# Reading a minibinder's interface with an archaeal prefoldin subunit

The starting design is a 64-residue minibinder that lays its N-terminal loop and first helix against the alpha subunit of an archaeal prefoldin.

Target: MDQEKVMEYQMIEKQIQQLSQTLQSIESNAEEINKIIKSLDDFKNLKKGDKILVPVANGIFAEATLENVDKLKVNVGNHIVVDKNVEGAKKIIEVQLKDLEQYKEETVQYYEQMYEKIQELQHDLMKKEAGSKKEN

Starting binder: NLKGPPMSYEAFMIISQIKALVVYMLEQGKSREEIYRAVEEVLEQHGDPEAREAARPLLRRLLR

Folding the sequences together gives this model.
């Protein structure tokens, strides 16, 4: 019995599952980043004095007047807030998207390698099982 | 001819945040020592060994 190959199959199957979850997280993050980019583009059409809706709670909004269009407060992660204009904020977000897309490509390449390897192991294990049945 | 696994999503996110922090602190004129301490604090808060290893080249440059 090739128990070592069965254990390798199980380890690779777990890796594939983890990579699939990573790819799902990447896709969700990319969708959020693209929405942010669109919102920044839409913000360029606003000016001081424009009325906006500010969320207070789920489905409840307060009306506010936009005070400053030239300086945005941008959270760059983990409680770190910086001042940027719209173009500066967009540049930060676009760099994040580019880095995320490259990380996605690396993850997909590794996923494909693992998928090929598990298919080879599956084929090898099925071949051994069929041979054992014939001898019985 | 297989490449090794990419870093975990968690480590990737930590490194992305550290890069943004470093760029911001450089724009504010912070010293390399100040930036080093800030990066170390972020790495300590997360406690992710993979993120710490990925940040090592940056930390070395900050000490020069």

The binder's loop runs along a target helix bearing Y103, T107, Y110 and Q113. Early in binder helix 1, Y9 and F12 meet the target's helical surface. Further along, the binder's Q17, L21, Y24 and E27 follow the target's strands and loop from G77 to K84.

Every structure and binding outcome here comes from prediction, not measurement. Each trial makes one mutation in the baseline, the best design so far.

## Trial 1: F12S

The binder's F12, in helix 1, packs against the target's D99, L100 and Y103. The predicted verdict on F12S is a greatly impaired binder. Serine reaches only Y103, and losing the ring probably leaves a gap over this largely nonpolar patch. The baseline keeps F12.

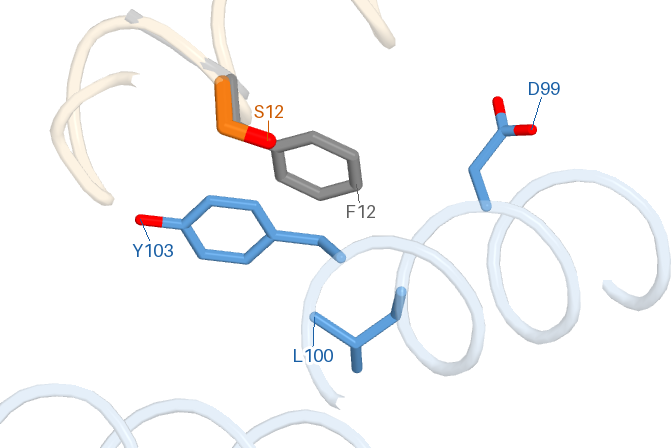
F12S beside target residues D99, L100 and Y103, with the old side chain gray, the new one orange and the target's residues blue. Throughout, dashed lines are the polar contacts of just the one model drawn; the text follows the consensus of the predictions, so the two can differ.

## Trial 2: Q17E

Q17, in binder helix 1, rests on the target's G77 and N78. Swapped into the baseline, Q17E does not appreciably alter predicted binding. Glutamate keeps both contacts, suggesting that a similar shape suffices, charged or not. Q17 stays.

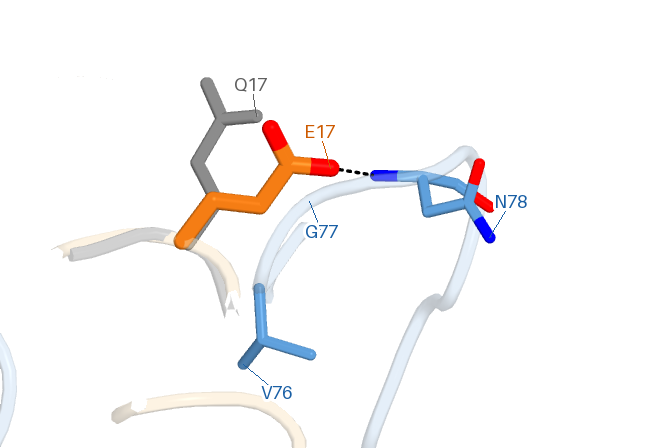
Q17E with target residues V76, G77 and N78.

## Trial 3: E27A

Here the mutation is E27A, at a helix 1 residue that forms a salt bridge with the target's K84. Predicted binding is essentially unaffected. Alanine makes no lasting contact, so the bridge seems to add little, as is common when water competes for both charges. E27 is retained.

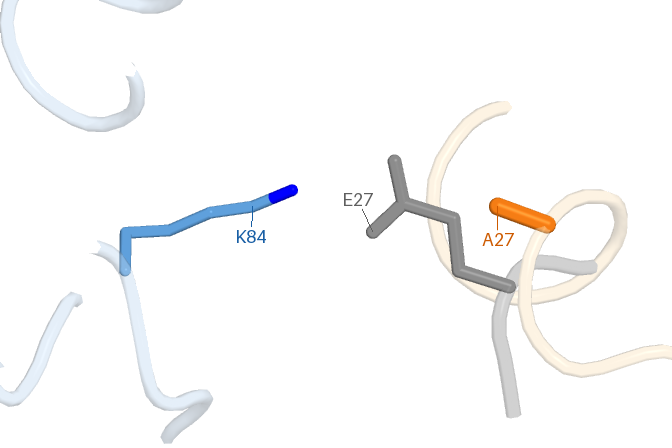
E27A with the target's K84.

## Trial 4: P5G

P5, in the binder's loop, lies against the target's Y110. In mutant P5G, modelled binding is preserved. Glycine only grazes Y110, so the proline ring appears dispensable here. With no gain, the baseline keeps P5.

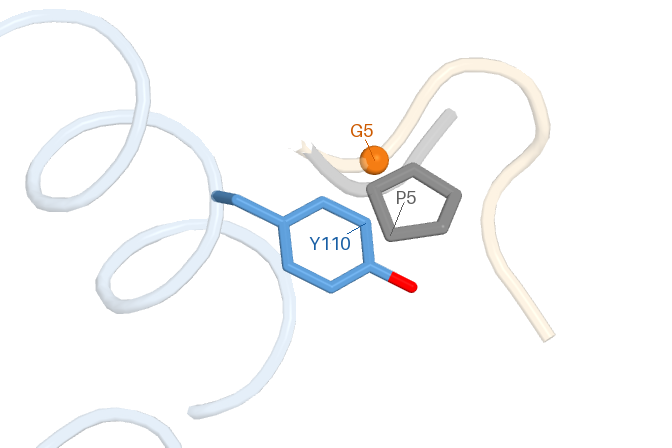
P5G with the target's Y110.

## Trial 5: Y9F

The binder's Y9 packs on the target's S25 and I26 and hydrogen-bonds to N29, while its backbone bonds to the target's Y103. With Y9F, the binder is predicted to hold the target more firmly.

Phenylalanine keeps the packing and the backbone bond, and now rests against N29, as does the binder's M13. A buried hydroxyl must repay the cost of shedding water, so a plain ring may suit this site better than the hydrogen bond does. Y9F joins the baseline.

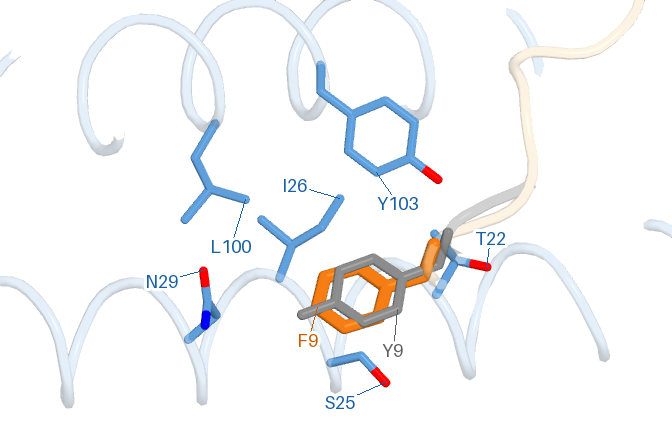
Y9F among target residues T22, S25, I26, N29, L100 and Y103.

## Trial 6: V42T

V42, in binder helix 2, packs against N78 in a target loop. For the V42T variant, the computed verdict is an equivalent binder. Threonine, similar in shape but more polar, only brushes N78, so this contact seems minor. V42 stays.

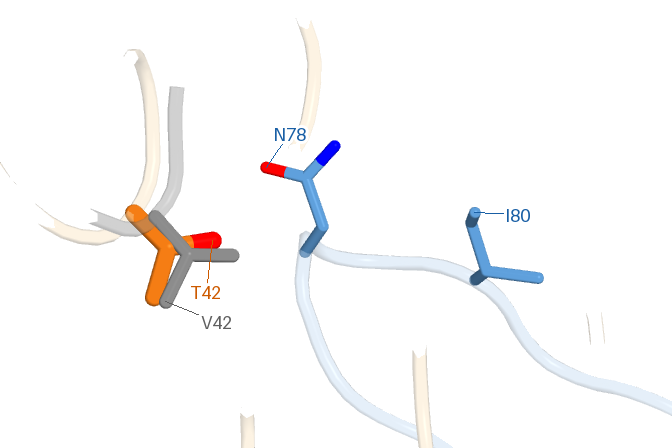
V42T with target residues N78 and I80.

## Trial 7: F9R

The baseline's F9 sits against the target's S25, I26 and N29, with its backbone bonded to Y103. Swapping in F9R severely impairs predicted binding.

Arginine keeps S25 and the backbone bond and hydrogen-bonds to N29, but loses I26. Elsewhere, the binder's S8 loses its backbone bond to the target's Y103 and M13 leaves N29, although binder K3 gains a backbone bond to target Q113. Tyrosine and arginine both hydrogen-bond to N29 and both trail phenylalanine, which suggests that nonpolar packing matters more here. F9 stays.

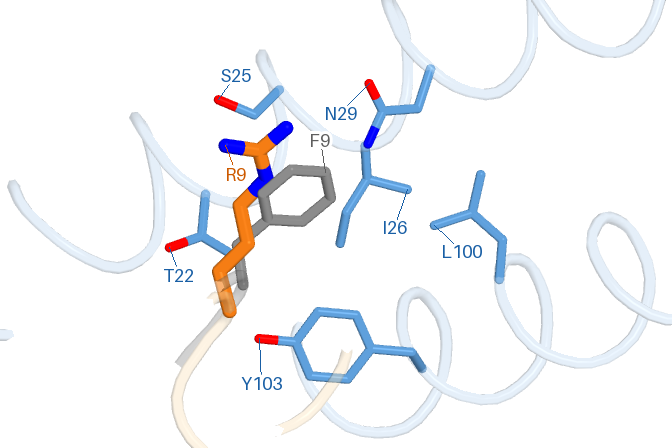
F9R among target residues T22, S25, I26, N29, L100 and Y103.

## Trial 8: Y24W

Y24W replaces a helix 1 tyrosine that leans on V82 in a target strand. Computed binding is little affected. Tryptophan spreads across the target's V76, I80 and V82, so there is room for a larger ring, but broader contact does not guarantee a benefit. The baseline keeps Y24.

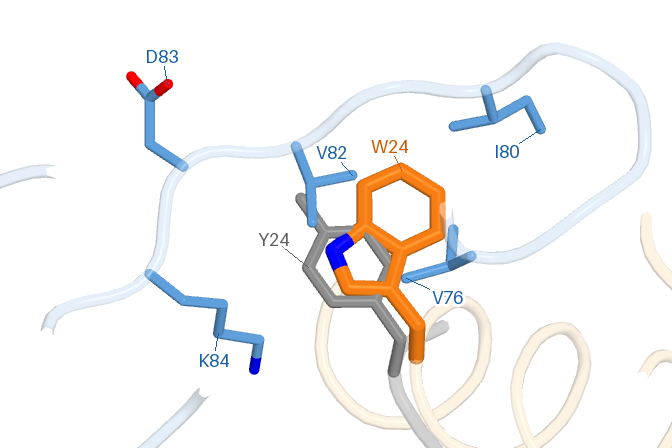
Y24W with target residues V76, I80, V82, D83 and K84.

## Trial 9: Q45G

Q45, in binder helix 2, lightly touches the target's N78 and H79. In mutant Q45G, predicted binding is diminished. Glycine has no stable target contact, but so faint a loss hardly explains the result. Its flexibility may instead destabilize the helix. Q45 is retained.

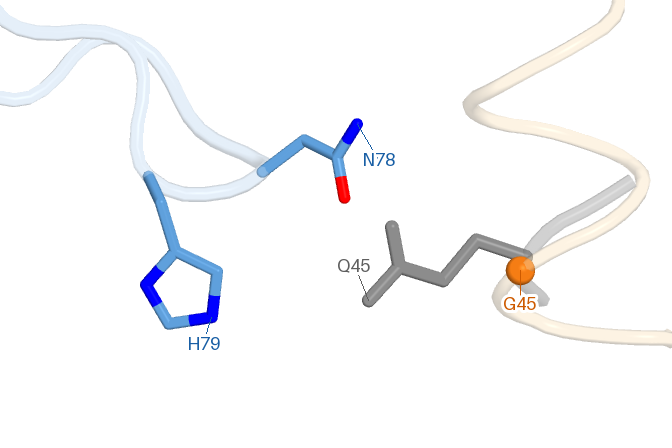
Q45G with target residues N78 and H79.

## Trial 10: Q17H

In the current baseline, the binder's Q17 rests on the target's G77. With Q17H, the binder is expected to hold the target about as firmly. Histidine keeps that contact and, like glutamate, suggests a position tolerant of different polar side chains. Q17 stays.

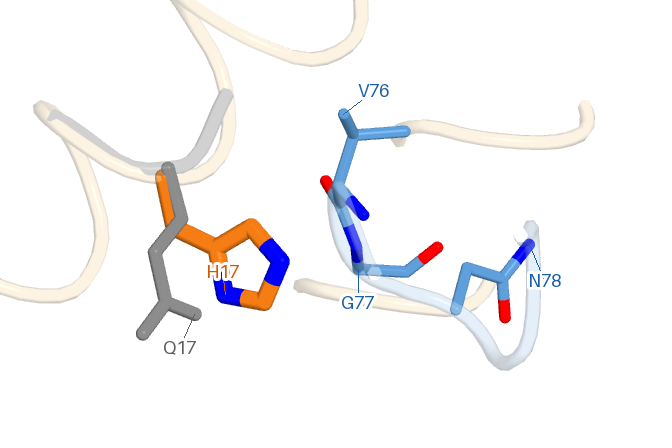
Q17H with target residues V76, G77 and N78.

## Trial 11: A20T

A20, in binder helix 1, only skims the target's V76. The predicted verdict on A20T is an improved binder.

Threonine packs against V76 and hydrogen-bonds to the target's Q96, and the neighboring binder residue L21 gains a backbone-to-backbone hydrogen bond with V76. With both a methyl and a hydroxyl, threonine plausibly fits a spot where a nonpolar strand residue meets a polar helix residue. A20T is carried forward alongside Y9F.

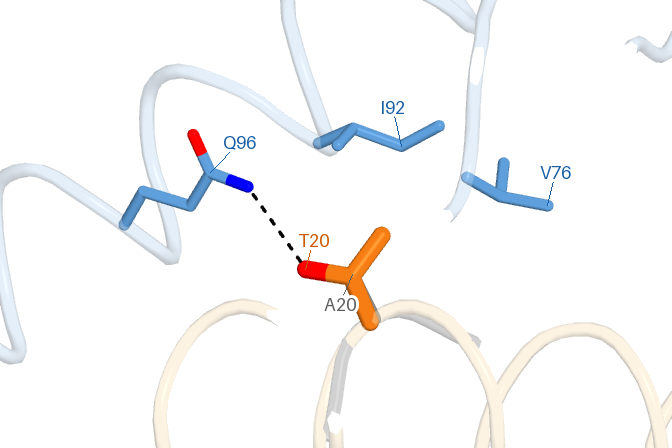
A20T with target residues V76, I92 and Q96.

## Trial 12: M13R

M13, in binder helix 1, packs against the target's N29. Introduced into the baseline, M13R leaves modelled binding about the same. Arginine makes only glancing contact with N29, so methionine's packing probably contributes little by itself. M13 stays.

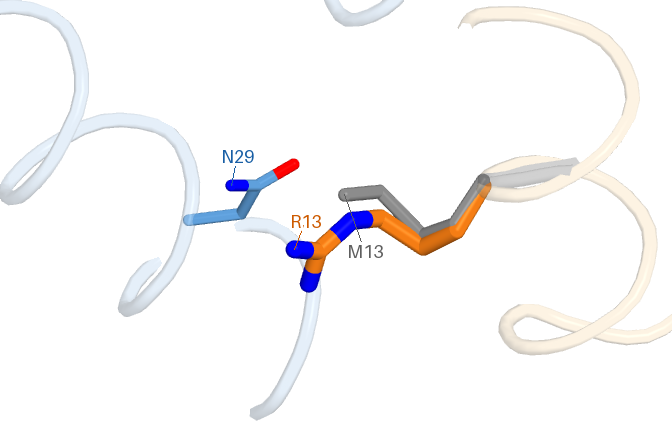
M13R with the target's N29.

## Trial 13: K3E

K3E reverses the charge of a binder loop residue whose backbone hydrogen-bonds to the target's Q113. Predicted binding is largely unaffected. Glutamate makes no persistent contact, while the binder's L2 gains packing on the target's Y110. The loop may simply settle differently at little cost. K3 is retained.

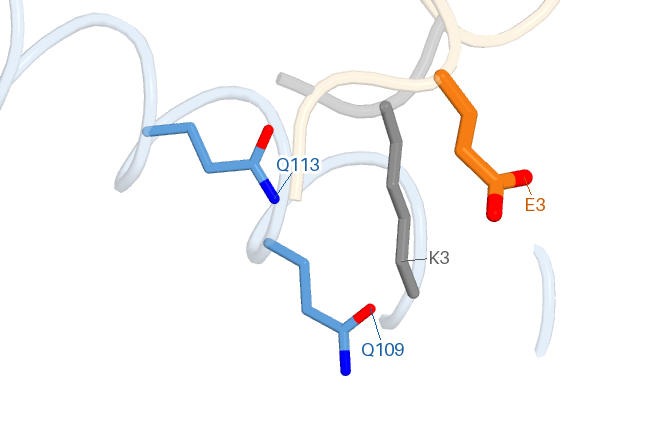
K3E with target residues Q109 and Q113.

## Trial 14: N1R

N1, at the tip of the binder's loop, just brushes the target's Q113. In mutant N1R, computed binding is preserved. Arginine finds no steady partner, as might be expected at a mobile chain end. N1 stays.

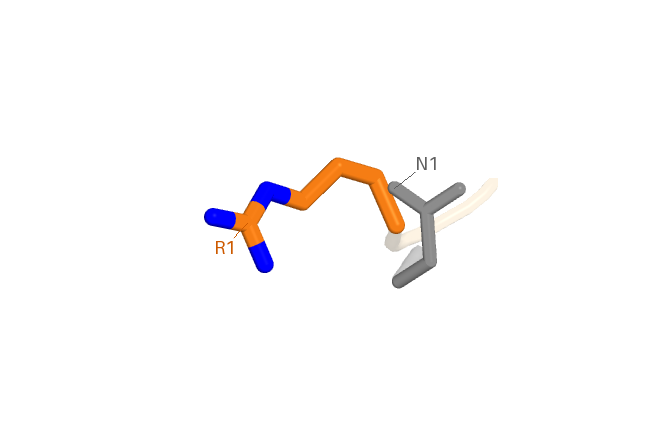
N1R, with no target residue close enough to be drawn.

## Trial 15: K19S

The binder's K19, in helix 1, forms a salt bridge with the target's D99. With K19S, the binder is predicted to hold the target less firmly.

Serine no longer engages the target, and the backbone bond between binder L21 and target V76 also disappears. Unlike the bridge from E27, this one sits beside the F12 patch and may help seat the middle of the helix. The baseline keeps K19.

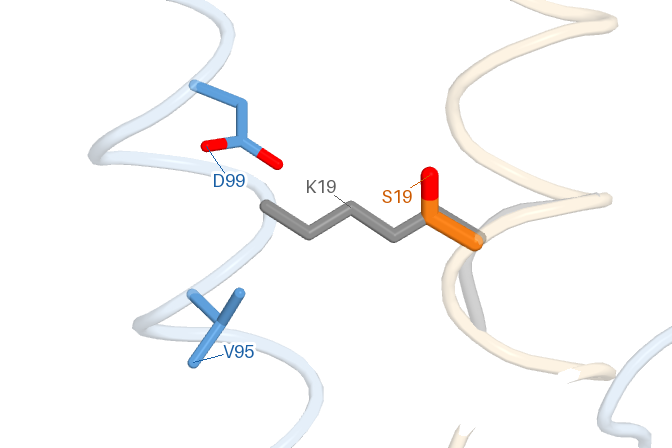
K19S with target residues V95 and D99.

## Trial 16: L2D

L2, in the binder's loop, packs against the target's Q113 and M114. For L2D, the modelled verdict is an equivalent binder. Aspartate only grazes the target's Q113 and K117, again suggesting that the loop's tip contributes little. L2 stays.

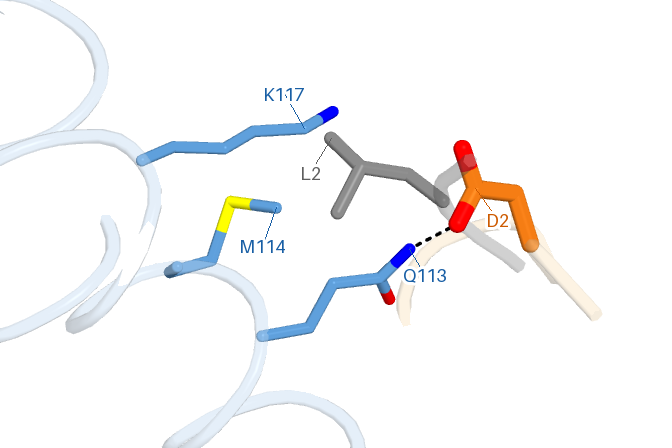
L2D with target residues Q113, M114 and K117.

## Trial 17: P5G

The binder's P5 still rests on the target's Y110, now in a baseline carrying Y9F and A20T. Swapped in here, P5G does not noticeably alter predicted binding. Glycine hardly meets Y110, but the binder's L2 gains packing on the target's Q15 and L19, and binder K3 gains a backbone bond to Y110. The looser loop may be trading one set of contacts for another. P5 is retained.

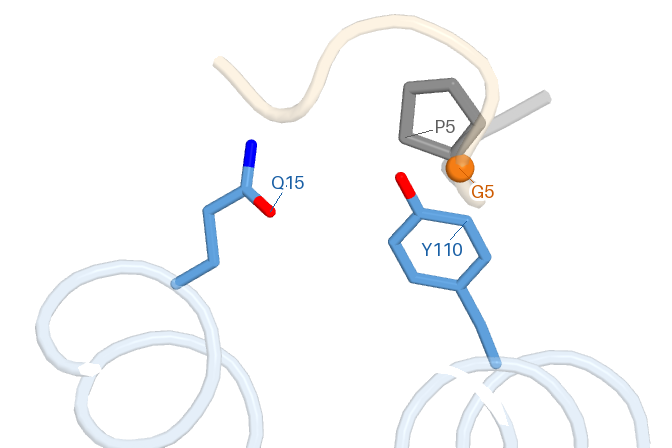
P5G with target residues Q15 and Y110.

## The resulting design

The best design overall carries Y9F and A20T. It is predicted to bind better than the start, and its interface is modelled with confidence.

Final binder: NLKGPPMSFEAFMIISQIKTLVVYMLEQGKSREEIYRAVEEVLEQHGDPEAREAARPLLRRLLR

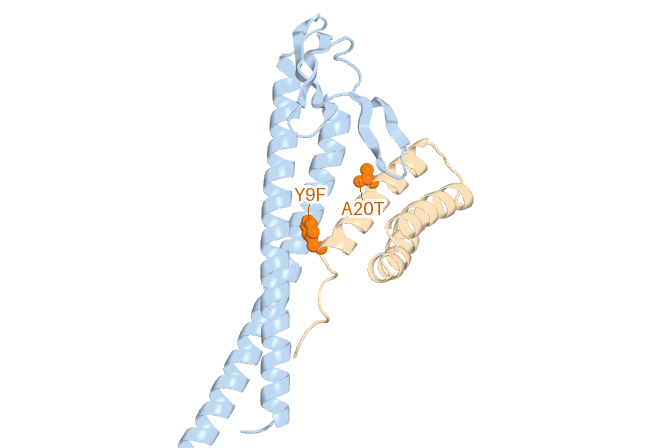
The whole final complex, with the target pale blue, the binder pale orange and the side chains that differ from the start as orange spheres.

## What this target wants from a binder

The predictions favor an interface carried by binder helix 1. Position 9 does best with a nonpolar aromatic ring against the target's S25, I26 and N29, and position 12 with a bulky ring over D99, L100 and Y103. Position 19 favors a long, positively charged side chain that reaches the target's D99. At position 20, threonine outperforms alanine, probably by packing on the target's V76 while hydrogen-bonding to Q96.

Binder positions 1, 2, 3, 5, 13, 17, 24, 27 and 42 tolerate the single mutations tried, with no clear predicted gain. The changes to avoid are arginine at 9 and serine at 12, which carry the largest predicted penalties, followed by serine at 19 and glycine at 45 in helix 2.